User: The target is archaeal translation initiation factor 1A: MPRRKKHGDSGPKKIRIARARNGEVYGVVLRMLGNSRLKVYCFDGKVRNARIRGKLVKRMWIREEDVVIVSPWEFQDDKADIVYRYTRSQVSWLQRKGYIPHNYLEEMFDQL

The starting nanobody, numbered sequentially along its chain, is: QWQLVESGGGLVQAGGSLRLSCTASGFTISTYFIGWYRQTAGNEREWVALINPIGTTRYADSVKGRFTISRDNAKNTVYLQMNSLKPEDTAVYYCTALGVSDEDNDVLRYWGQGTPVTVSS

Advisor: All structures and binding outcomes here are computed predictions, not measurements.

User: The binder's Ile34, in CDR1, only grazes target Phe109. Is Ile34→Leu a tighter or a looser binder than the start?

Advisor: Tighter, by prediction, so it becomes the reference. Leu34 also just brushes Phe109, but binder Leu98 and Val100 now meet target Leu30, while CDR2 loses some contacts. The benefit is probably indirect, through altered loop packing.

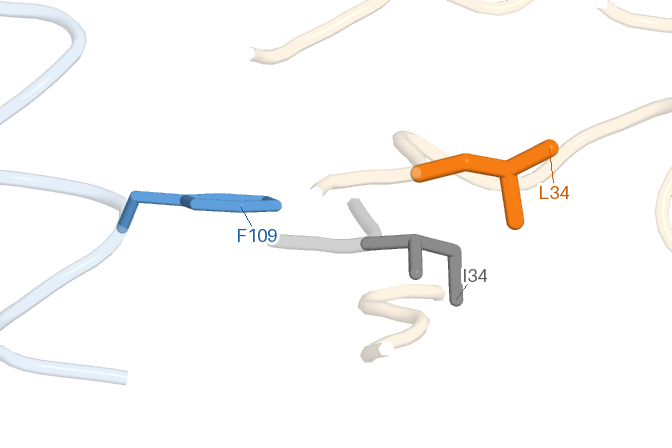
Ile34→Leu beside target Phe109, with the old side chain gray, the new one orange and target residues blue. Only one of the repeated predictions is pictured each time, with dashes for its possible hydrogen bonds; the text follows the consensus of the predictions, so the two can differ.

User: In CDR3, Ser101 has no stable contact, while Arg109 lies against target Phe109 and Leu112 and hydrogen-bonds to their backbones. If we make Ser101→Ala + Arg109→Gly, do we lose affinity?

Advisor: Yes, predicted affinity falls sharply, and no reliable binding mode emerges. Glycine may sacrifice packing and loosen the loop, but this mutant cannot separate the two changes.

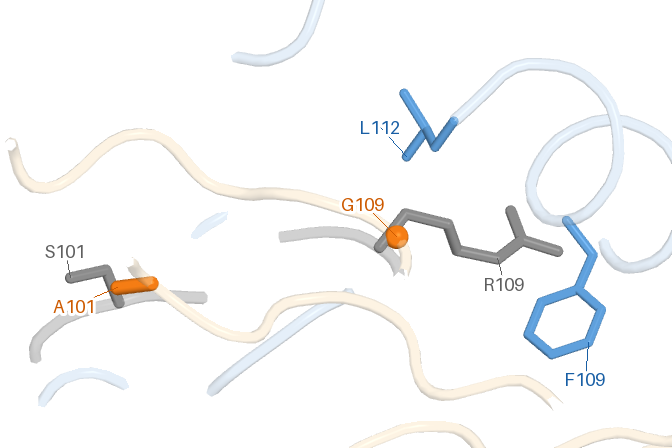
Ser101→Ala + Arg109→Gly overlaid on the reference pose, with target Phe109 and Leu112.

User: Val100 in CDR3 touches target Leu30, Arg31 and Lys39, with a backbone hydrogen bond to Arg31. Does Val100→Tyr impair binding?

Advisor: Yes, modelled binding is severely impaired. The mutant cannot be placed with confidence; perhaps the ring is too large for the space valine fills.

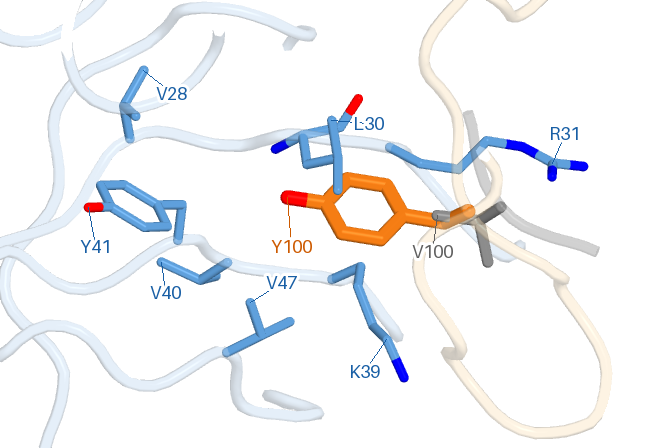
Val100→Tyr on the reference pose, near target Leu30, Arg31, Lys39 and Val47.

User: Can Ser101→Trp, at that CDR3 serine with no steady partner, be regarded as beneficial?

Advisor: No, it is predicted to be highly detrimental, leaving the complex uncertain. Even a residue without contacts may have little room to grow.

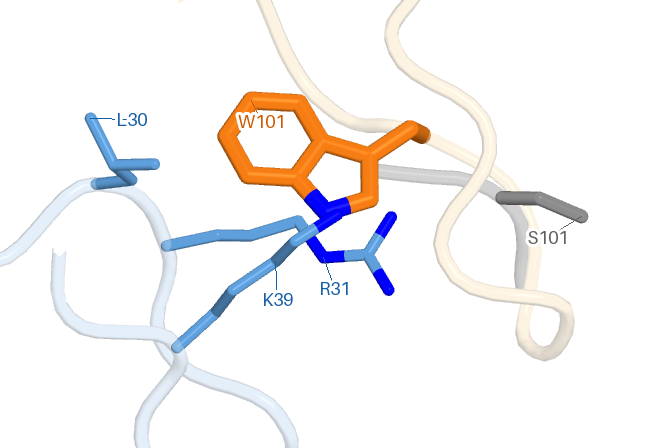
Ser101→Trp with target Leu30, Arg31 and Lys39.

User: Pro53 in CDR2 rests against target Glu64. Is Pro53→Tyr tighter or looser than the reference?

Advisor: Neither; computed affinity is about the same, so proline stays. Tyrosine hydrogen-bonds to target Glu64 and the backbones of Leu30 and Arg31. Losses elsewhere, including binder Leu98's contact with target Leu30, may offset those gains.

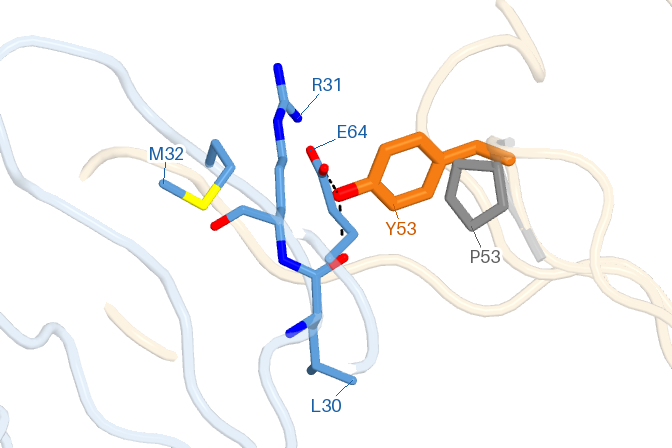
Pro53→Tyr with target Leu30, Arg31 and Glu64, the reference overlaid on the mutant pose.

User: Binder Leu34 scarcely reaches target Phe109. Do we lose affinity with Leu34→Arg?

Advisor: Yes, expected affinity drops steeply, with no trustworthy pose. This position usually faces the nanobody's core, where a charge could disrupt the packing beneath the loops.

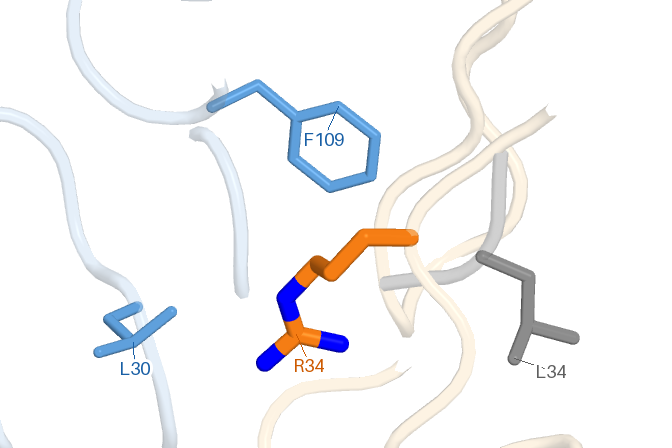
Leu34→Arg on the reference pose, with target Leu30 and Phe109.

User: Does Arg109→Met alone impair binding, given this binder arginine's packing and hydrogen bonds with target Phe109 and Leu112?

Advisor: Yes, predicted binding is impaired. Methionine keeps the packing but loses the hydrogen bonds, and binder Tyr37 loses its bond to target Asp110. Which loss matters is unclear.

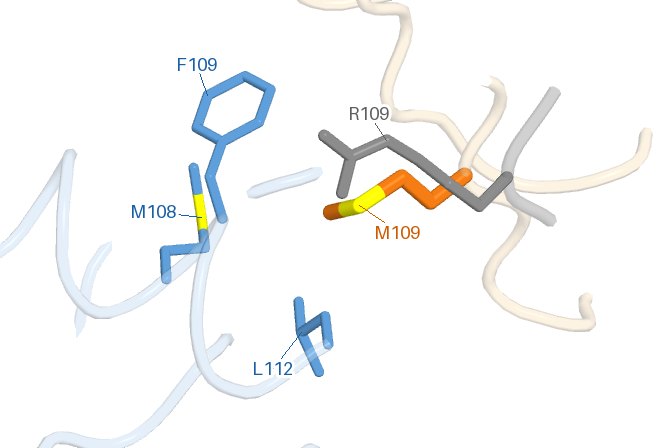
Arg109→Met with target Met108, Phe109 and Leu112.

User: Leu98 in CDR3 nestles among target Leu30, Met108, Phe109 and Leu112. Is Leu98→Pro beneficial?

Advisor: No, it is strongly detrimental in the prediction, which finds no convincing complex. Proline probably both shortens the reach into this hydrophobic patch and distorts the base of CDR3.

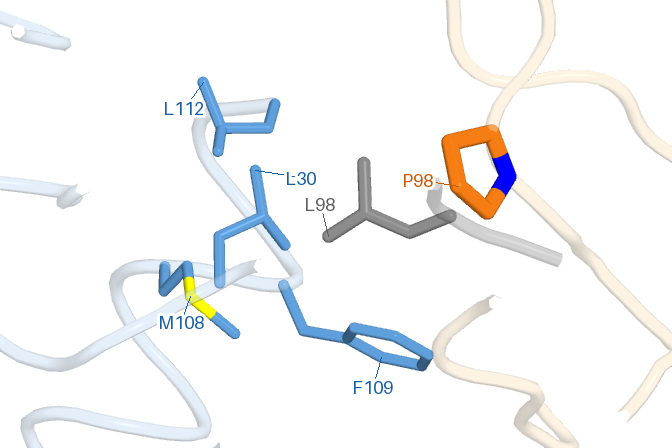
Leu98→Pro on the reference pose, among target Leu30, Met108, Phe109 and Leu112.

User: Back at binder Val100, against target Leu30, Arg31 and Lys39, is Val100→Met tighter or looser?

Advisor: Much looser, as modelled, with no dependable pose. Methionine is hydrophobic and flexible yet fares like tyrosine, suggesting that valine's compact, branched shape matters.

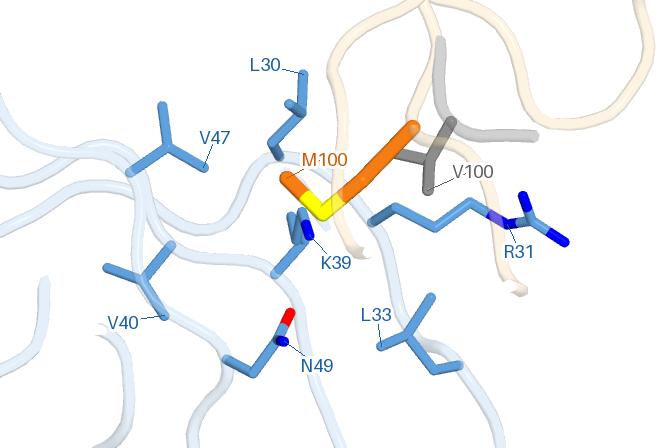
Val100→Met on the reference pose, near target Leu30, Arg31, Leu33 and Lys39.

User: Phe33 in CDR1 contacts target Leu30, Glu64, Glu65, Met108 and Phe109. Does Phe33→Leu cost affinity?

Advisor: Yes, computed affinity falls a long way, and the binder's placement becomes uncertain. Leucine probably cannot span the surface the aromatic ring covers.

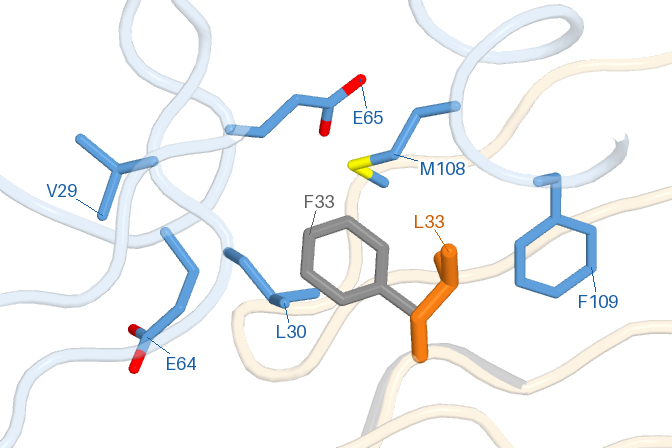
Phe33→Leu on the reference pose, with target Leu30, Glu64, Glu65, Met108 and Phe109.

User: Asp104 in CDR3 has no lasting target contact in the reference. Does Asp104→Thr impair binding?

Advisor: No, it improves predicted binding and joins Leu34 in the reference. Thr104 makes a backbone hydrogen bond to target Lys39, so threonine may help by favoring a suitable loop shape.

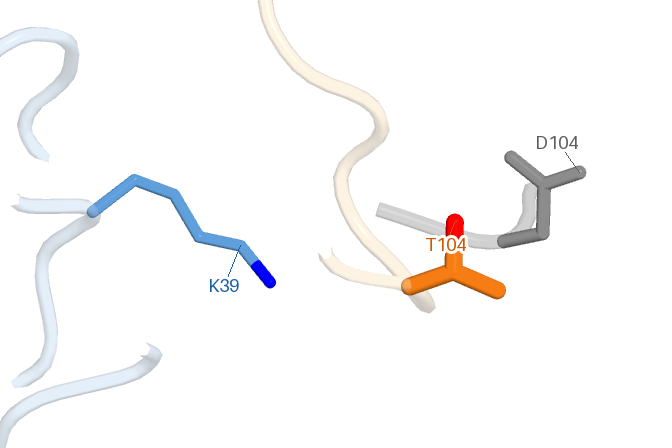
Asp104→Thr with target Lys39, the earlier binder overlaid on the mutant pose.

User: Val107 in CDR3 leans on target Leu112. Can Val107→Lys be considered beneficial?

Advisor: No, it is expected to be very detrimental. Lysine still touches Leu112 and also reaches target Val47, while contacts shift elsewhere. Placing a charge between those hydrophobic side chains is probably costly.

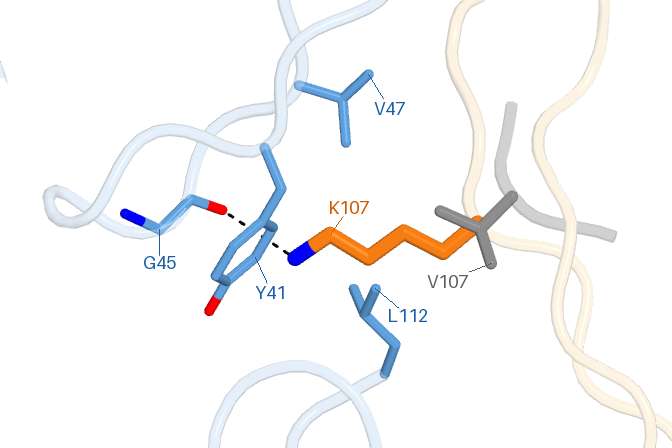
Val107→Lys with target Tyr41, Val47 and Leu112.

User: Ile54 in CDR2 touches target Arg63. Does Ile54→Asp bind more tightly or more loosely?

Advisor: Neither; predicted affinity roughly matches the reference, which keeps isoleucine. Aspartate sits against target Glu65 despite their like charges. New contacts, such as binder Asn105 with target Leu33, might compensate.

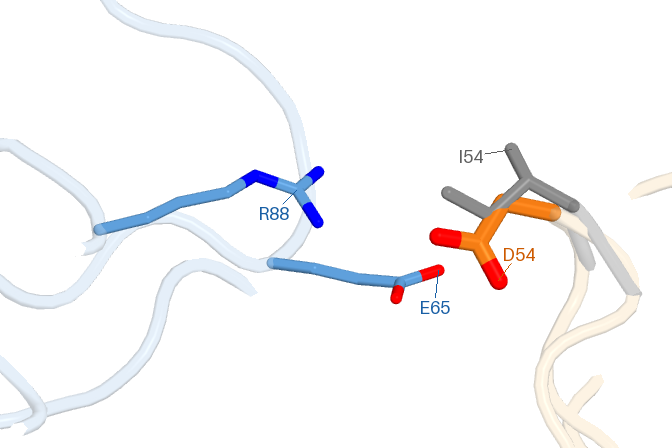
Ile54→Asp with target Glu65 and Arg88, the reference overlaid on the mutant pose.

User: If we instead make Ile54→Met at that contact with target Arg63, do we lose affinity?

Advisor: Yes, modelled affinity falls. Methionine moves onto target Glu64, which binder Pro53 no longer touches. The aspartate mutant loses that proline contact too, so the contacts do not clearly explain the difference.

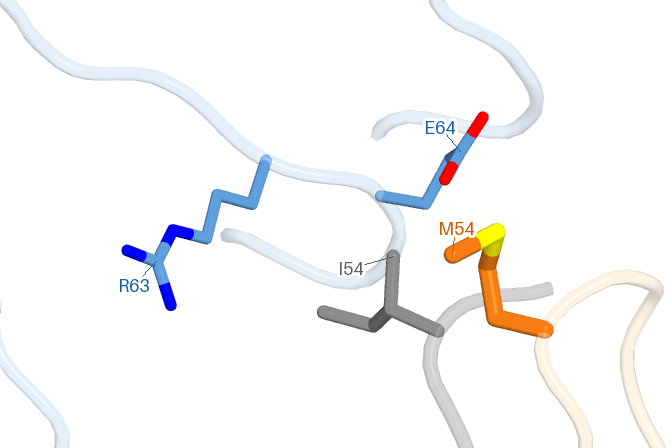
Ile54→Met with target Arg63 and Glu64.

User: Binder Arg109 now packs against target Leu112 and still bonds to the backbones of Phe109 and Leu112. Does Arg109→Val impair binding?

Advisor: No, predicted binding is essentially intact, though the reference keeps arginine. Valine retains only the Leu112 packing, so those hydrogen bonds appear dispensable here. Unlike methionine, it preserves binder Tyr37's bond to target Asp110, which may matter, although the two mutants have different references.

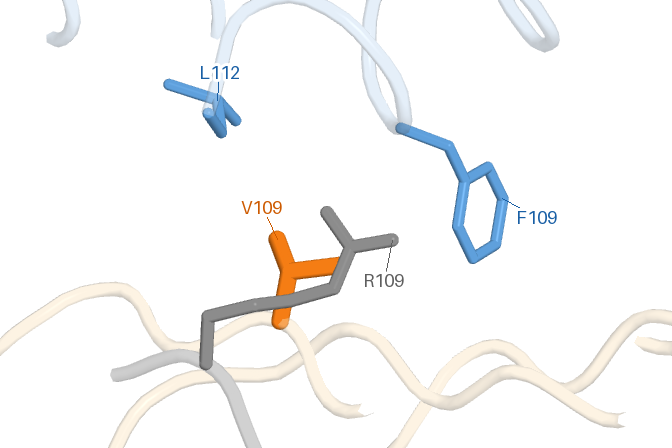
Arg109→Val with target Phe109 and Leu112.

User: Asn52 in CDR2 hydrogen-bonds to target Glu65, while binder Val100 contacts target Leu30, Arg31 and Lys39. Is Asn52→Lys + Val100→Gln beneficial?

Advisor: No, the pair is computed to be severely detrimental, with no credible binding mode. The other Val100 mutants cast suspicion on glutamine, but lysine could also contribute.

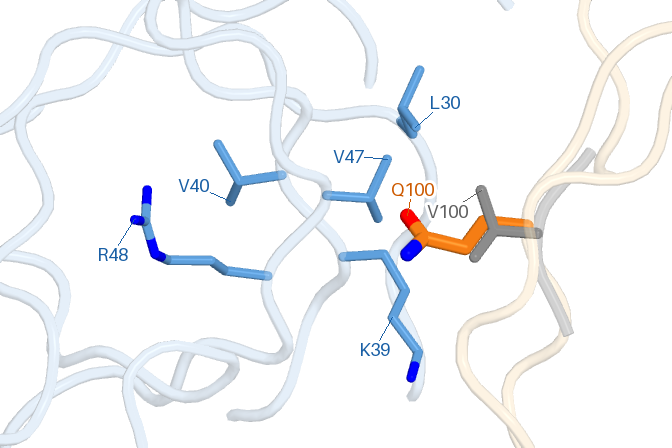
Val100→Gln from the double mutant on the reference pose, near target Leu30, Lys39 and Val47.

User: With binder Asn52 bonded to target Glu65 and binder Pro53 against target Glu64, is Asn52→Thr + Pro53→His tighter or looser?

Advisor: Tighter, by prediction, and both changes are kept. Thr52 hydrogen-bonds to and packs against Glu65, His53 bonds to target Glu64 and the Leu30 backbone, and binder Ile54 now touches both glutamates. The pair seems to suit this acidic patch, though neither change can be credited alone.

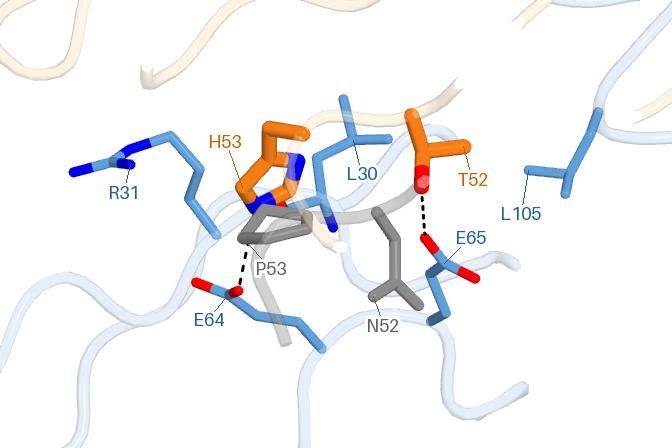
Asn52→Thr + Pro53→His with target Leu30, Arg31, Glu64 and Glu65.

User: Which design is best overall?

Advisor: Ile34→Leu + Asn52→Thr + Pro53→His + Asp104→Thr, which is predicted to bind far better than the start: QWQLVESGGGLVQAGGSLRLSCTASGFTISTYFLGWYRQTAGNEREWVALITHIGTTRYADSVKGRFTISRDNAKNTVYLQMNSLKPEDTAVYYCTALGVSDETNDVLRYWGQGTPVTVSS

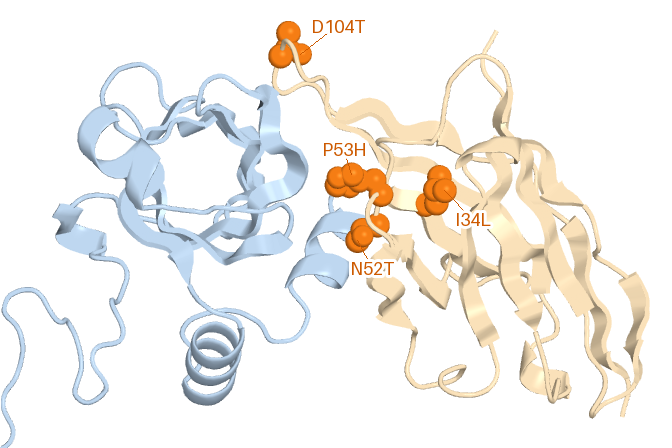
The final complex, with the target pale blue, the binder pale orange and the changed side chains as orange spheres.

User: What does this target want from a binder?

Advisor: The predictions favor hydrophobic cover over target Met108, Phe109 and Leu112, supplied by an aromatic ring at binder position 33 and aliphatic side chains at 98 and 107. They also favor compact Val100 against target Lys39, leucine at 34 and threonine at 104. Near target Glu64 and Glu65, they prefer the hydrogen-bonding pair Thr52 and His53.

Other modelled contacts are untested by these mutants: framework Tyr37 and Trp47 against target Phe109, binder Asp102's salt bridge with target Arg31, and binder Asn105's hydrogen bond to target Lys39.

Binder positions 54 and 109 tolerate aspartate and valine respectively, but methionine weakens predicted binding at both. The predictions argue most strongly against bulk at 100 or 101, positive charge at 34 or 107, proline at 98 and losing the ring at 33.